Nanobody mutations at the interface with a bacterial ubiquitin Mut7-C domain-containing protein

The target is a bacterial ubiquitin Mut7-C domain-containing protein, or one domain of it: MPIITFNAFSFLQKKLKQKNIAYSNVTMDLAEGTCVSDLILGLGLTPGDVEVVFINGRVSSTNTIIADQDRIALVPHGTPGPYRVLLGFKNKQPDTLPRSE

The starting binder is a 123-residue nanobody (VHH): QLQLVESGGGLVQAGGSLRLSCTASGFTATMGWFRQGPGKEREFVASIYIKHGEIYYADSVKGRFTISRDNAKNTLYLQMNSLKSEDTAVYYCAASVISFGPDGDNDDAYTYWGKGTRVTVSS

Predicted structure:
């Protein structure tokens, strides 16, 4: 059973507060094989509430299976641009391969 | 989506026994039983935390009801003994893929709910 650290940001905090769910550095036990979309539904949220998922500081798919000790952050749609930079969002263009493989 | 299917409800005389079952379609972190009697709010009955097998009962059922789980069948049970008329209710199986710790007696801690199974205890 994975043990994770959970964070939610911006408008998600209000939704979770209304459900009496903590949203900052929350330790949770998850059922084995739980993916991020299962976690979202388990929190009483919908997939449309969440724009970006971070697992261990990296953008990840909602289909990603959650591992023990993962740090998971949920970010809603409509997060303002400055917050996107602080949360580490990157509008990355494809890298040019700088050398031969 | 996790799905829960209850069975085992029925009509029983006071002092009798019933065993309820709930089969889950996937893995869970916490499972529990709730009930709603006629004209009453839904109330906690019993819960089990899967990781360590910690079990909690409502005071009104302690010593009479036993919660258990068959991990191989992914099935939750409620053995109800010494039934009283006040135990008449629709019994709901509830589950979460998330465990927040010992607050399993709050129905807000559960995301997935069965349709319920009716228990009627006659005098």
């Amino acid at each position: 059973m994975p043990i994770i650290t959970f964070n939610a940001f911006s408008f998600l905090q209000k939704k979770l507060k209304q459900k009496n769910i903590a949203y900052s550095n929350v330790t949770m036990d998850l059922a084995e094989g739980t993916c991020v979309s299962d976690l979202i539904l388990g929190l009483g949220l919908t997939p449309g509430d969440v724009e970006v998922v971070f697992i261990n500081g990296r953008v990840s798919s909602t289909n990603t299976i959650i591992a023990d000790q993962d740090r998971i952050a949920l970010v809603p749609h409509g997060t303002p641009g400055p917050y996107r930079v602080l949360l580490g969002f990157k509008n990355k263009q494809p890298d040019t391969l700088p050398r031969s493989e | 989506q996790l799905q829960l299917v209850e069975s085992g409800g029925g009509l029983v005389q006071a002092g009798g026994s019933l065993r309820l079952s709930c089969t889950a379609s996937g893995f869970t972190a916490t499972m529990g039983w709730f009930r709603q009697g006629p004209g009453k709010e839904r109330e906690f009955v019993a819960s089990i935390y899967i990781k360590h097998g910690e079990i909690y009962y409502a005071d009104s059922v302690k010593g009479r009801f036993t919660i258990s789980r068959d991990n191989a069948k992914n099935t939750l049970y409620l053995q109800m003994n010494s039934l009283k008329s006040e135990d008449t209710a629709v019994y709901y199986c509830a589950a979460s893929v998330i465990s927040f710790g010992p607050d399993g007696d709050n129905d807000d801690a559960y995301t997935y709910w069965g349709k319920g199974t009716r228990v009627t205890v006659s005098s």

The site comprises the target's N-terminus (Met1 to Ile3), a strand and loop from Met28 to Thr34, a helix carrying Asp38 to Leu43, and Lys19 to Ile21. The nanobody's CDR3 loop forms backbone hydrogen bonds with target Asp29 and Ala31, while CDR2 meets Met1 and Asp29. Numbering is sequential along each chain and follows no antibody scheme. All structures and binding effects here come from computation, not measurement.

The first variant carries K51P in CDR2, where Lys51 rests against target Met1 and forms a salt bridge with Asp29. Its predicted effect is to weaken binding greatly relative to the start. No reliable bound arrangement emerges. Proline removes the positive charge and may also distort the loop.

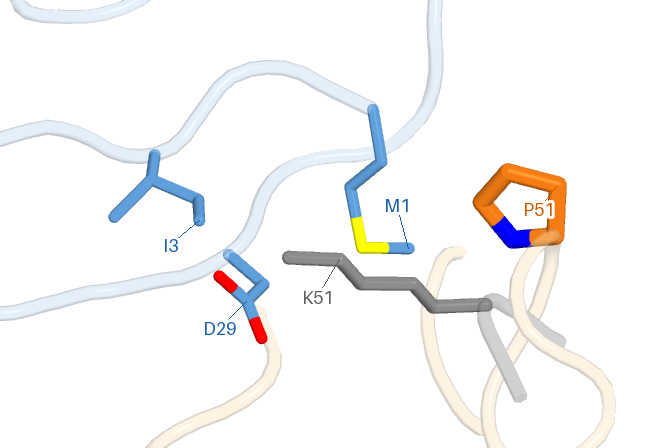
K51P beside target Met1, Ile3 and Asp29, with the old side chain gray, the new one orange and target residues blue. Here and below, any dashes link polar atoms that lie close in one sampled model; the description keeps to bonds found in a majority of the models.

The next variant changes the same lysine by K51R and adds D108N in CDR3, where Asp108 has no lasting target contact. Its predicted affinity comes out ahead of the start, making it the incumbent, the design on which further mutations are made. Arg51 keeps the salt bridge, adds a hydrogen bond to the target Met1 backbone and lies against Met1, Ile3 and Asp29. Asn108 makes no persistent contact, so arginine's broad guanidinium group is the likelier contributor, though the mutations are not separated.

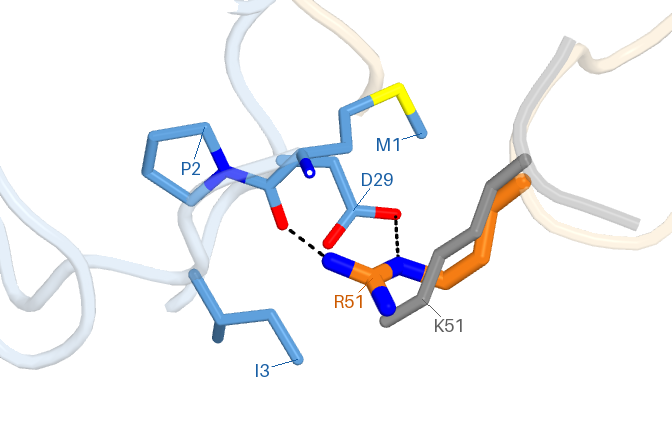
K51R with target Met1, Pro2, Ile3 and Asp29.

R51L replaces that arginine, together with Y112S at a CDR3 tyrosine that grazes target Leu41. The modelled grip loosens sharply, and the variant cannot be placed with confidence. Leucine can supply neither of arginine's polar interactions, although losing the tyrosine may also matter.

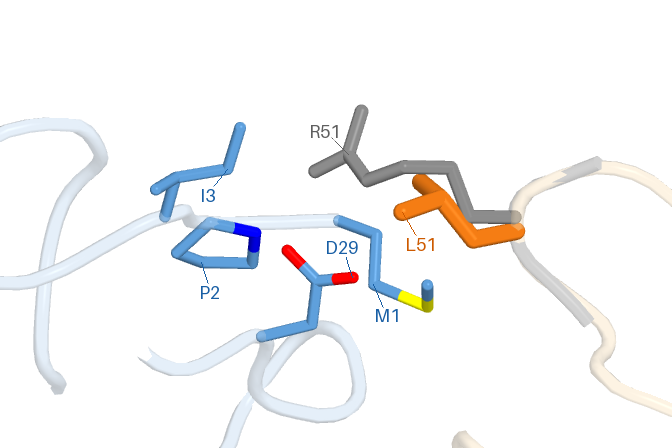
R51L laid onto the earlier design's pose, with target Met1, Pro2, Ile3 and Asp29.

I98L and F100W alter the hydrophobic part of CDR3. Ile98 sits among target Met28, Leu30, Leu39, Gly42 and Leu43, and Phe100 meets target Ile21, Val26 and Met28. The computed verdict is strongly detrimental, with no dependable complex. Both replacements are hydrophobic, so the patch probably selects for shape, rejecting the shifted branch, the larger ring or both.

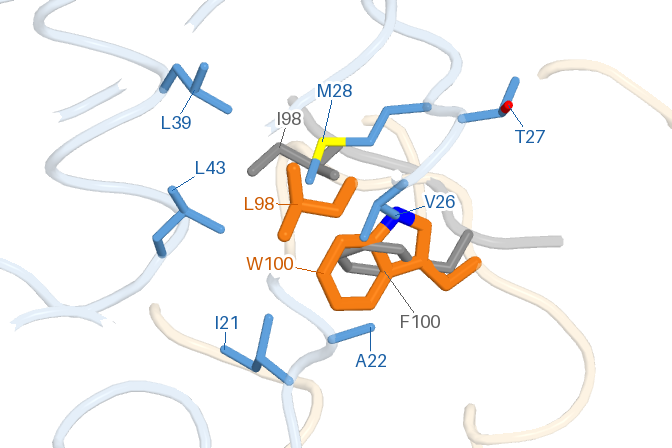
I98L and F100W with target Ile21, Val26, Met28, Leu39 and Leu43.

G101S adds a small side chain at a CDR3 glycine with no stable target contact. The predicted binding outlook is neutral, and the incumbent stays. Ser101 also remains clear of the target, and a new contact between binder Thr111 and target Leu41 brings no evident benefit.

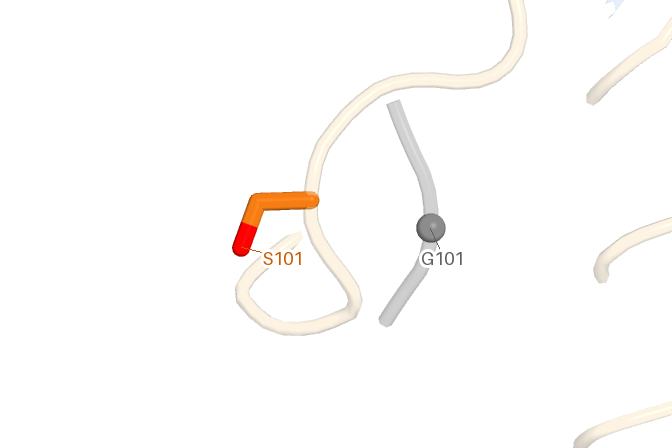
G101S, with no target residue close enough to draw.

S99V and T111Y change two hydrogen-bonding residues: Ser99 pairs backbone to backbone with target Asp29, and Thr111 touches target Gly42 and bonds to its backbone. Interaction is expected to be heavily disfavoured. No credible binding geometry results. Tyrosine may crowd the helix, or valine may disturb the backbone pairing.

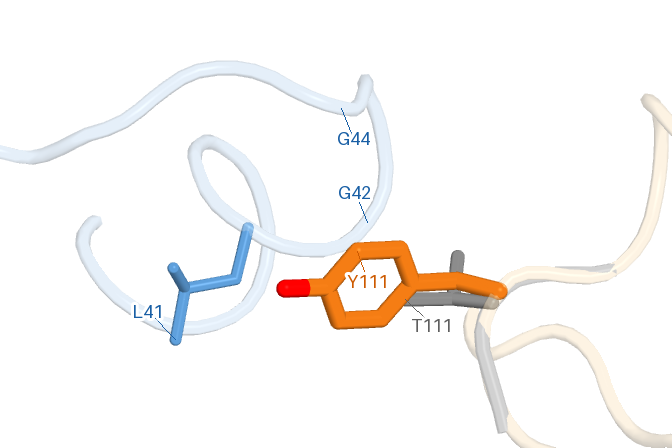
T111Y laid onto the earlier design's pose, with target Leu41, Gly42 and Gly44.

A29V, R51Q and F100L come together. Binder Ala29, in CDR1, skims target Met1 and Asp29 to Ala31, Arg51 bridges the target's N-terminus and Asp29, and Phe100 covers the hydrophobic patch. Their predicted effect is to weaken binding severely, leaving the complex unresolved. Loss of the charge at position 51 is a plausible cause, but either of the other mutations could contribute.

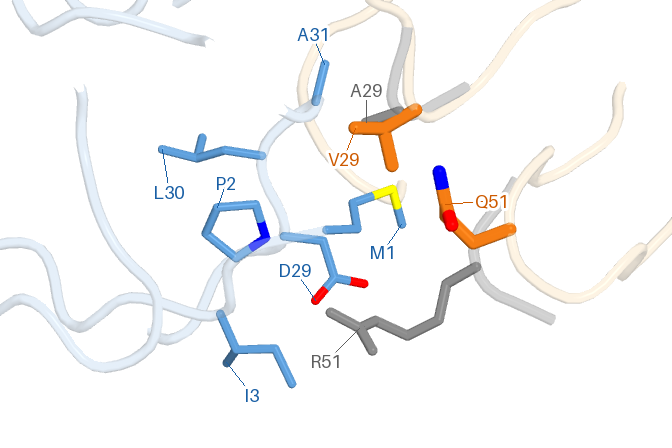
R51Q and A29V laid onto the earlier design's pose, with target Met1 to Ile3 and Asp29 to Ala31.

F100Y adds a hydroxyl to the ring that contacts target Ile21, Val26 and Met28. Predicted affinity comes out about even with the incumbent, which is retained. Tyr100 keeps target Ile21 and Met28 and trades Val26 for Leu43, suggesting that the patch accepts either six-membered ring.

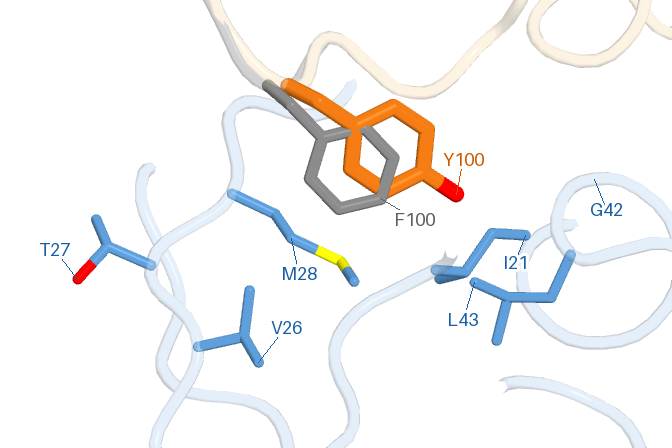
F100Y with target Ile21, Val26, Met28 and Leu43.

R51G, on its own, removes the side chain that engages target Met1, Ile3 and Asp29. The modelled grip loosens drastically, and no trustworthy placement is found. This loss belongs to position 51 alone, and probably reflects the missing salt bridge and packing, perhaps with added loop flexibility.

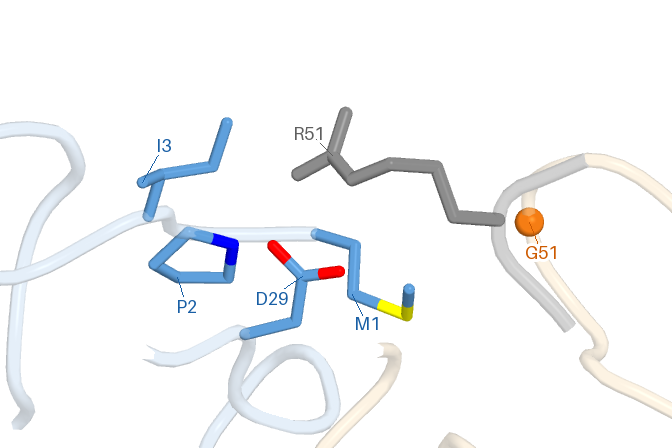
R51G laid onto the earlier design's pose, with target Met1, Pro2, Ile3 and Asp29.

S96N lengthens a CDR3 serine that has no sustained contact with the target. The computed verdict is strongly beneficial, and the variant becomes the incumbent. Asn96 settles against target Gly42 and hydrogen-bonds to its backbone. The longer amide probably reaches a carbonyl near the helix end that serine cannot, helped by glycine's lack of a side chain.

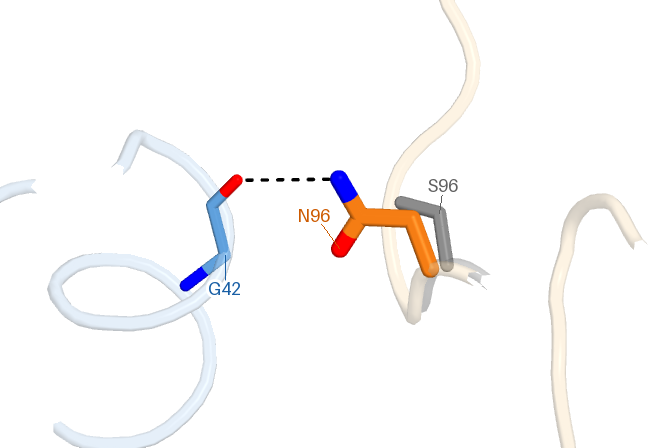
S96N with target Gly42.

A109N places an amide at another CDR3 position lacking a steady partner. The predicted outlook is neutral, and the variant is set aside. Asn109 finds no partner either. Elsewhere, binder Val97 gains target Thr34, Asn108 gains target Ile21, Phe100 shifts from target Val26 to Leu43, and Thr111 loses its hydrogen bond to target Gly42.

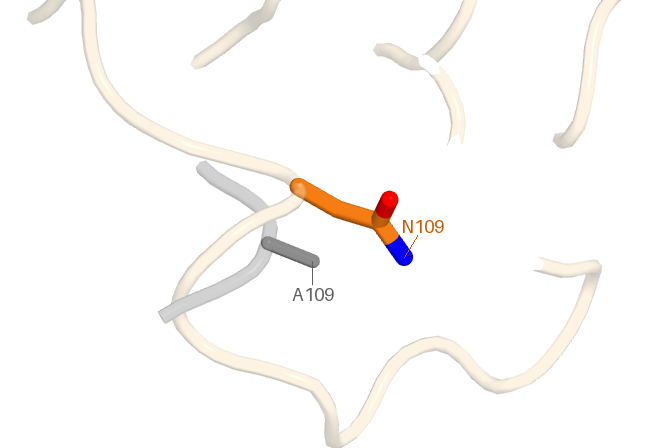
A109N, with no target residue near enough to show.

R51K and N108F replace the arginine at the target's N-terminus and an asparagine that brushes target Lys19 and Asn20. Interaction is expected to be disfavoured. Lys51 keeps the salt bridge and touches target Met1, but loses the backbone hydrogen bond and the packing against Ile3 and Asp29. Phe108 has no lasting contact. This again suggests that arginine offers more than charge, although position 108 changes in both comparisons with lysine.

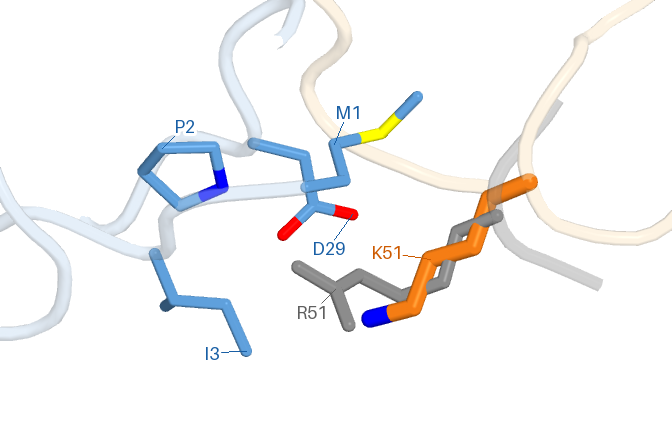
R51K with target Met1, Pro2, Ile3 and Asp29.

Y112R replaces a tyrosine in marginal contact with target Asp38, Leu41 and Gly42. Its predicted effect is to weaken binding. Arg112 only grazes target Leu41 and forms no salt bridge with Asp38. Binder Val97, Phe100 and Thr111 shift as they do under the neutral A109N, so those changes explain little. The tyrosine may instead support the loop's shape.

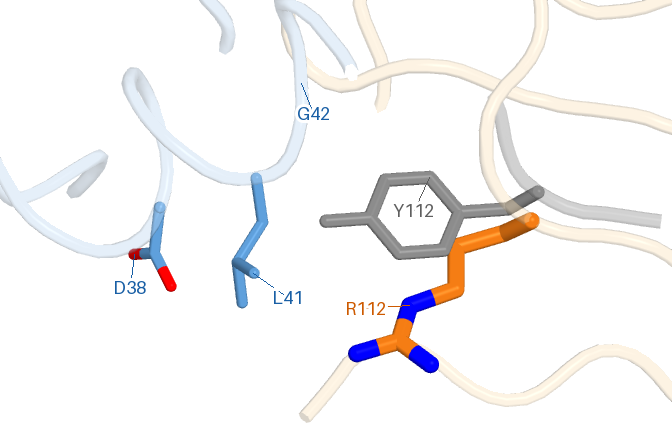
Y112R with target Asp38, Leu41 and Gly42.

Y49R and T111A change Tyr49 in CDR2, which touches and hydrogen-bonds to target Asp29, and Thr111, which does likewise with target Gly42. Predicted affinity comes out ahead, and both mutations join the incumbent. Arg49 has no stable contact, and Ala111 still touches target Gly42 without the hydrogen bond. Binder Asn108 gains target Lys19, and Phe100 moves from target Val26 to Leu43. These contacts do not readily explain the gain.

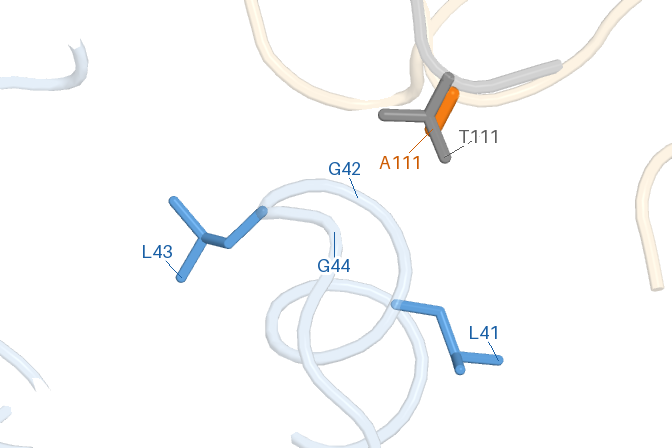
T111A with target Leu41, Gly42, Leu43 and Gly44.

I55T, D103P and A109N all fall at binder positions without persistent target contacts. The modelled grip tightens, and all three are carried forward. The new residues stay off the target, but binder Arg49 now forms a salt bridge with target Asp29, Ser99 presses against that aspartate, and Asn106 hydrogen-bonds to the target Lys19 backbone. The effect appears indirect, perhaps through proline stiffening CDR3, though no mutation can be credited individually.

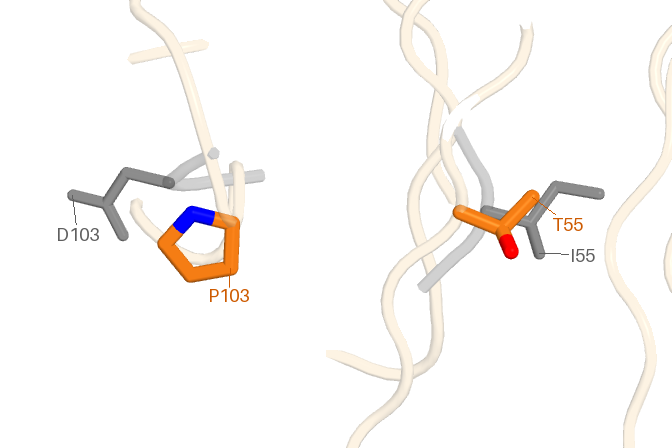
D103P and I55T, with no target residue within drawing range.

R51H and S99T alter two neighbours of target Asp29: Arg51 forms a salt bridge with it while holding target Met1 and Ile3, and Ser99 lies against it and pairs with its backbone. Interaction is expected to be strongly disfavoured. His51 retains only contact with target Met1, and Thr99 only the backbone bond. Binder Arg49 loses its salt bridge, and binder Ala29 and Ile50 lose target Leu30 and Met1, respectively. The shorter, mostly neutral histidine probably cannot stand in for arginine, though threonine's branching may share responsibility.

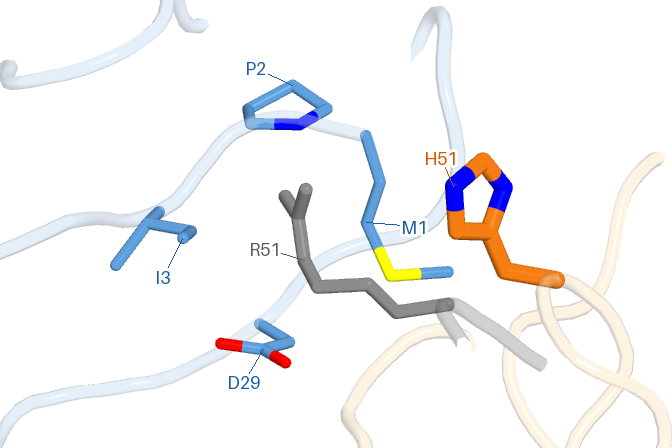
R51H with target Met1, Pro2, Ile3 and Asp29.

The best design overall carries Y49R, K51R, I55T, S96N, D103P, D108N, A109N and T111A. It is predicted to bind far better than the start, with a confidently modelled interface. Its sequence is: QLQLVESGGGLVQAGGSLRLSCTASGFTATMGWFRQGPGKEREFVASIRIRHGETYYADSVKGRFTISRDNAKNTLYLQMNSLKSEDTAVYYCAANVISFGPPGDNDNNYAYWGKGTRVTVSS

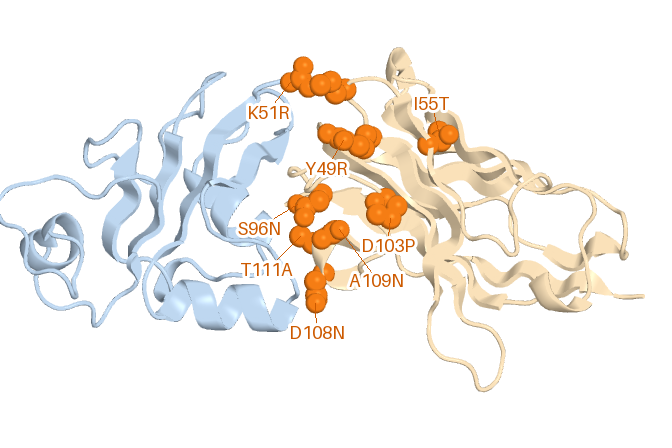
The whole final complex, with the target pale blue, the binder pale orange and side chains that differ from the start as orange spheres.

The predictions favour a binder that surrounds target Asp29, with Arg51 supplying a salt bridge while holding the target's N-terminus, and Arg49 able to add another. In CDR3, they favour Val97 and Ser99 pairing with the target backbone, Ile98 and a phenylalanine or tyrosine at 100 covering the hydrophobic patch around target Met28, and an asparagine at 96 reaching the backbone of target Gly42. At the edge, binder Asn106 and Asn108 bond to the backbone of target Lys19, and a small residue at 111 fits against the helix without needing a hydrogen bond. The predictions argue against short or uncharged residues at binder position 51 and against arginine in place of Tyr112. Less certainly, because these changes appear only in combinations, they also argue against leucine at 98, β-branching at 99, tryptophan or leucine at 100 and a bulky ring at 111.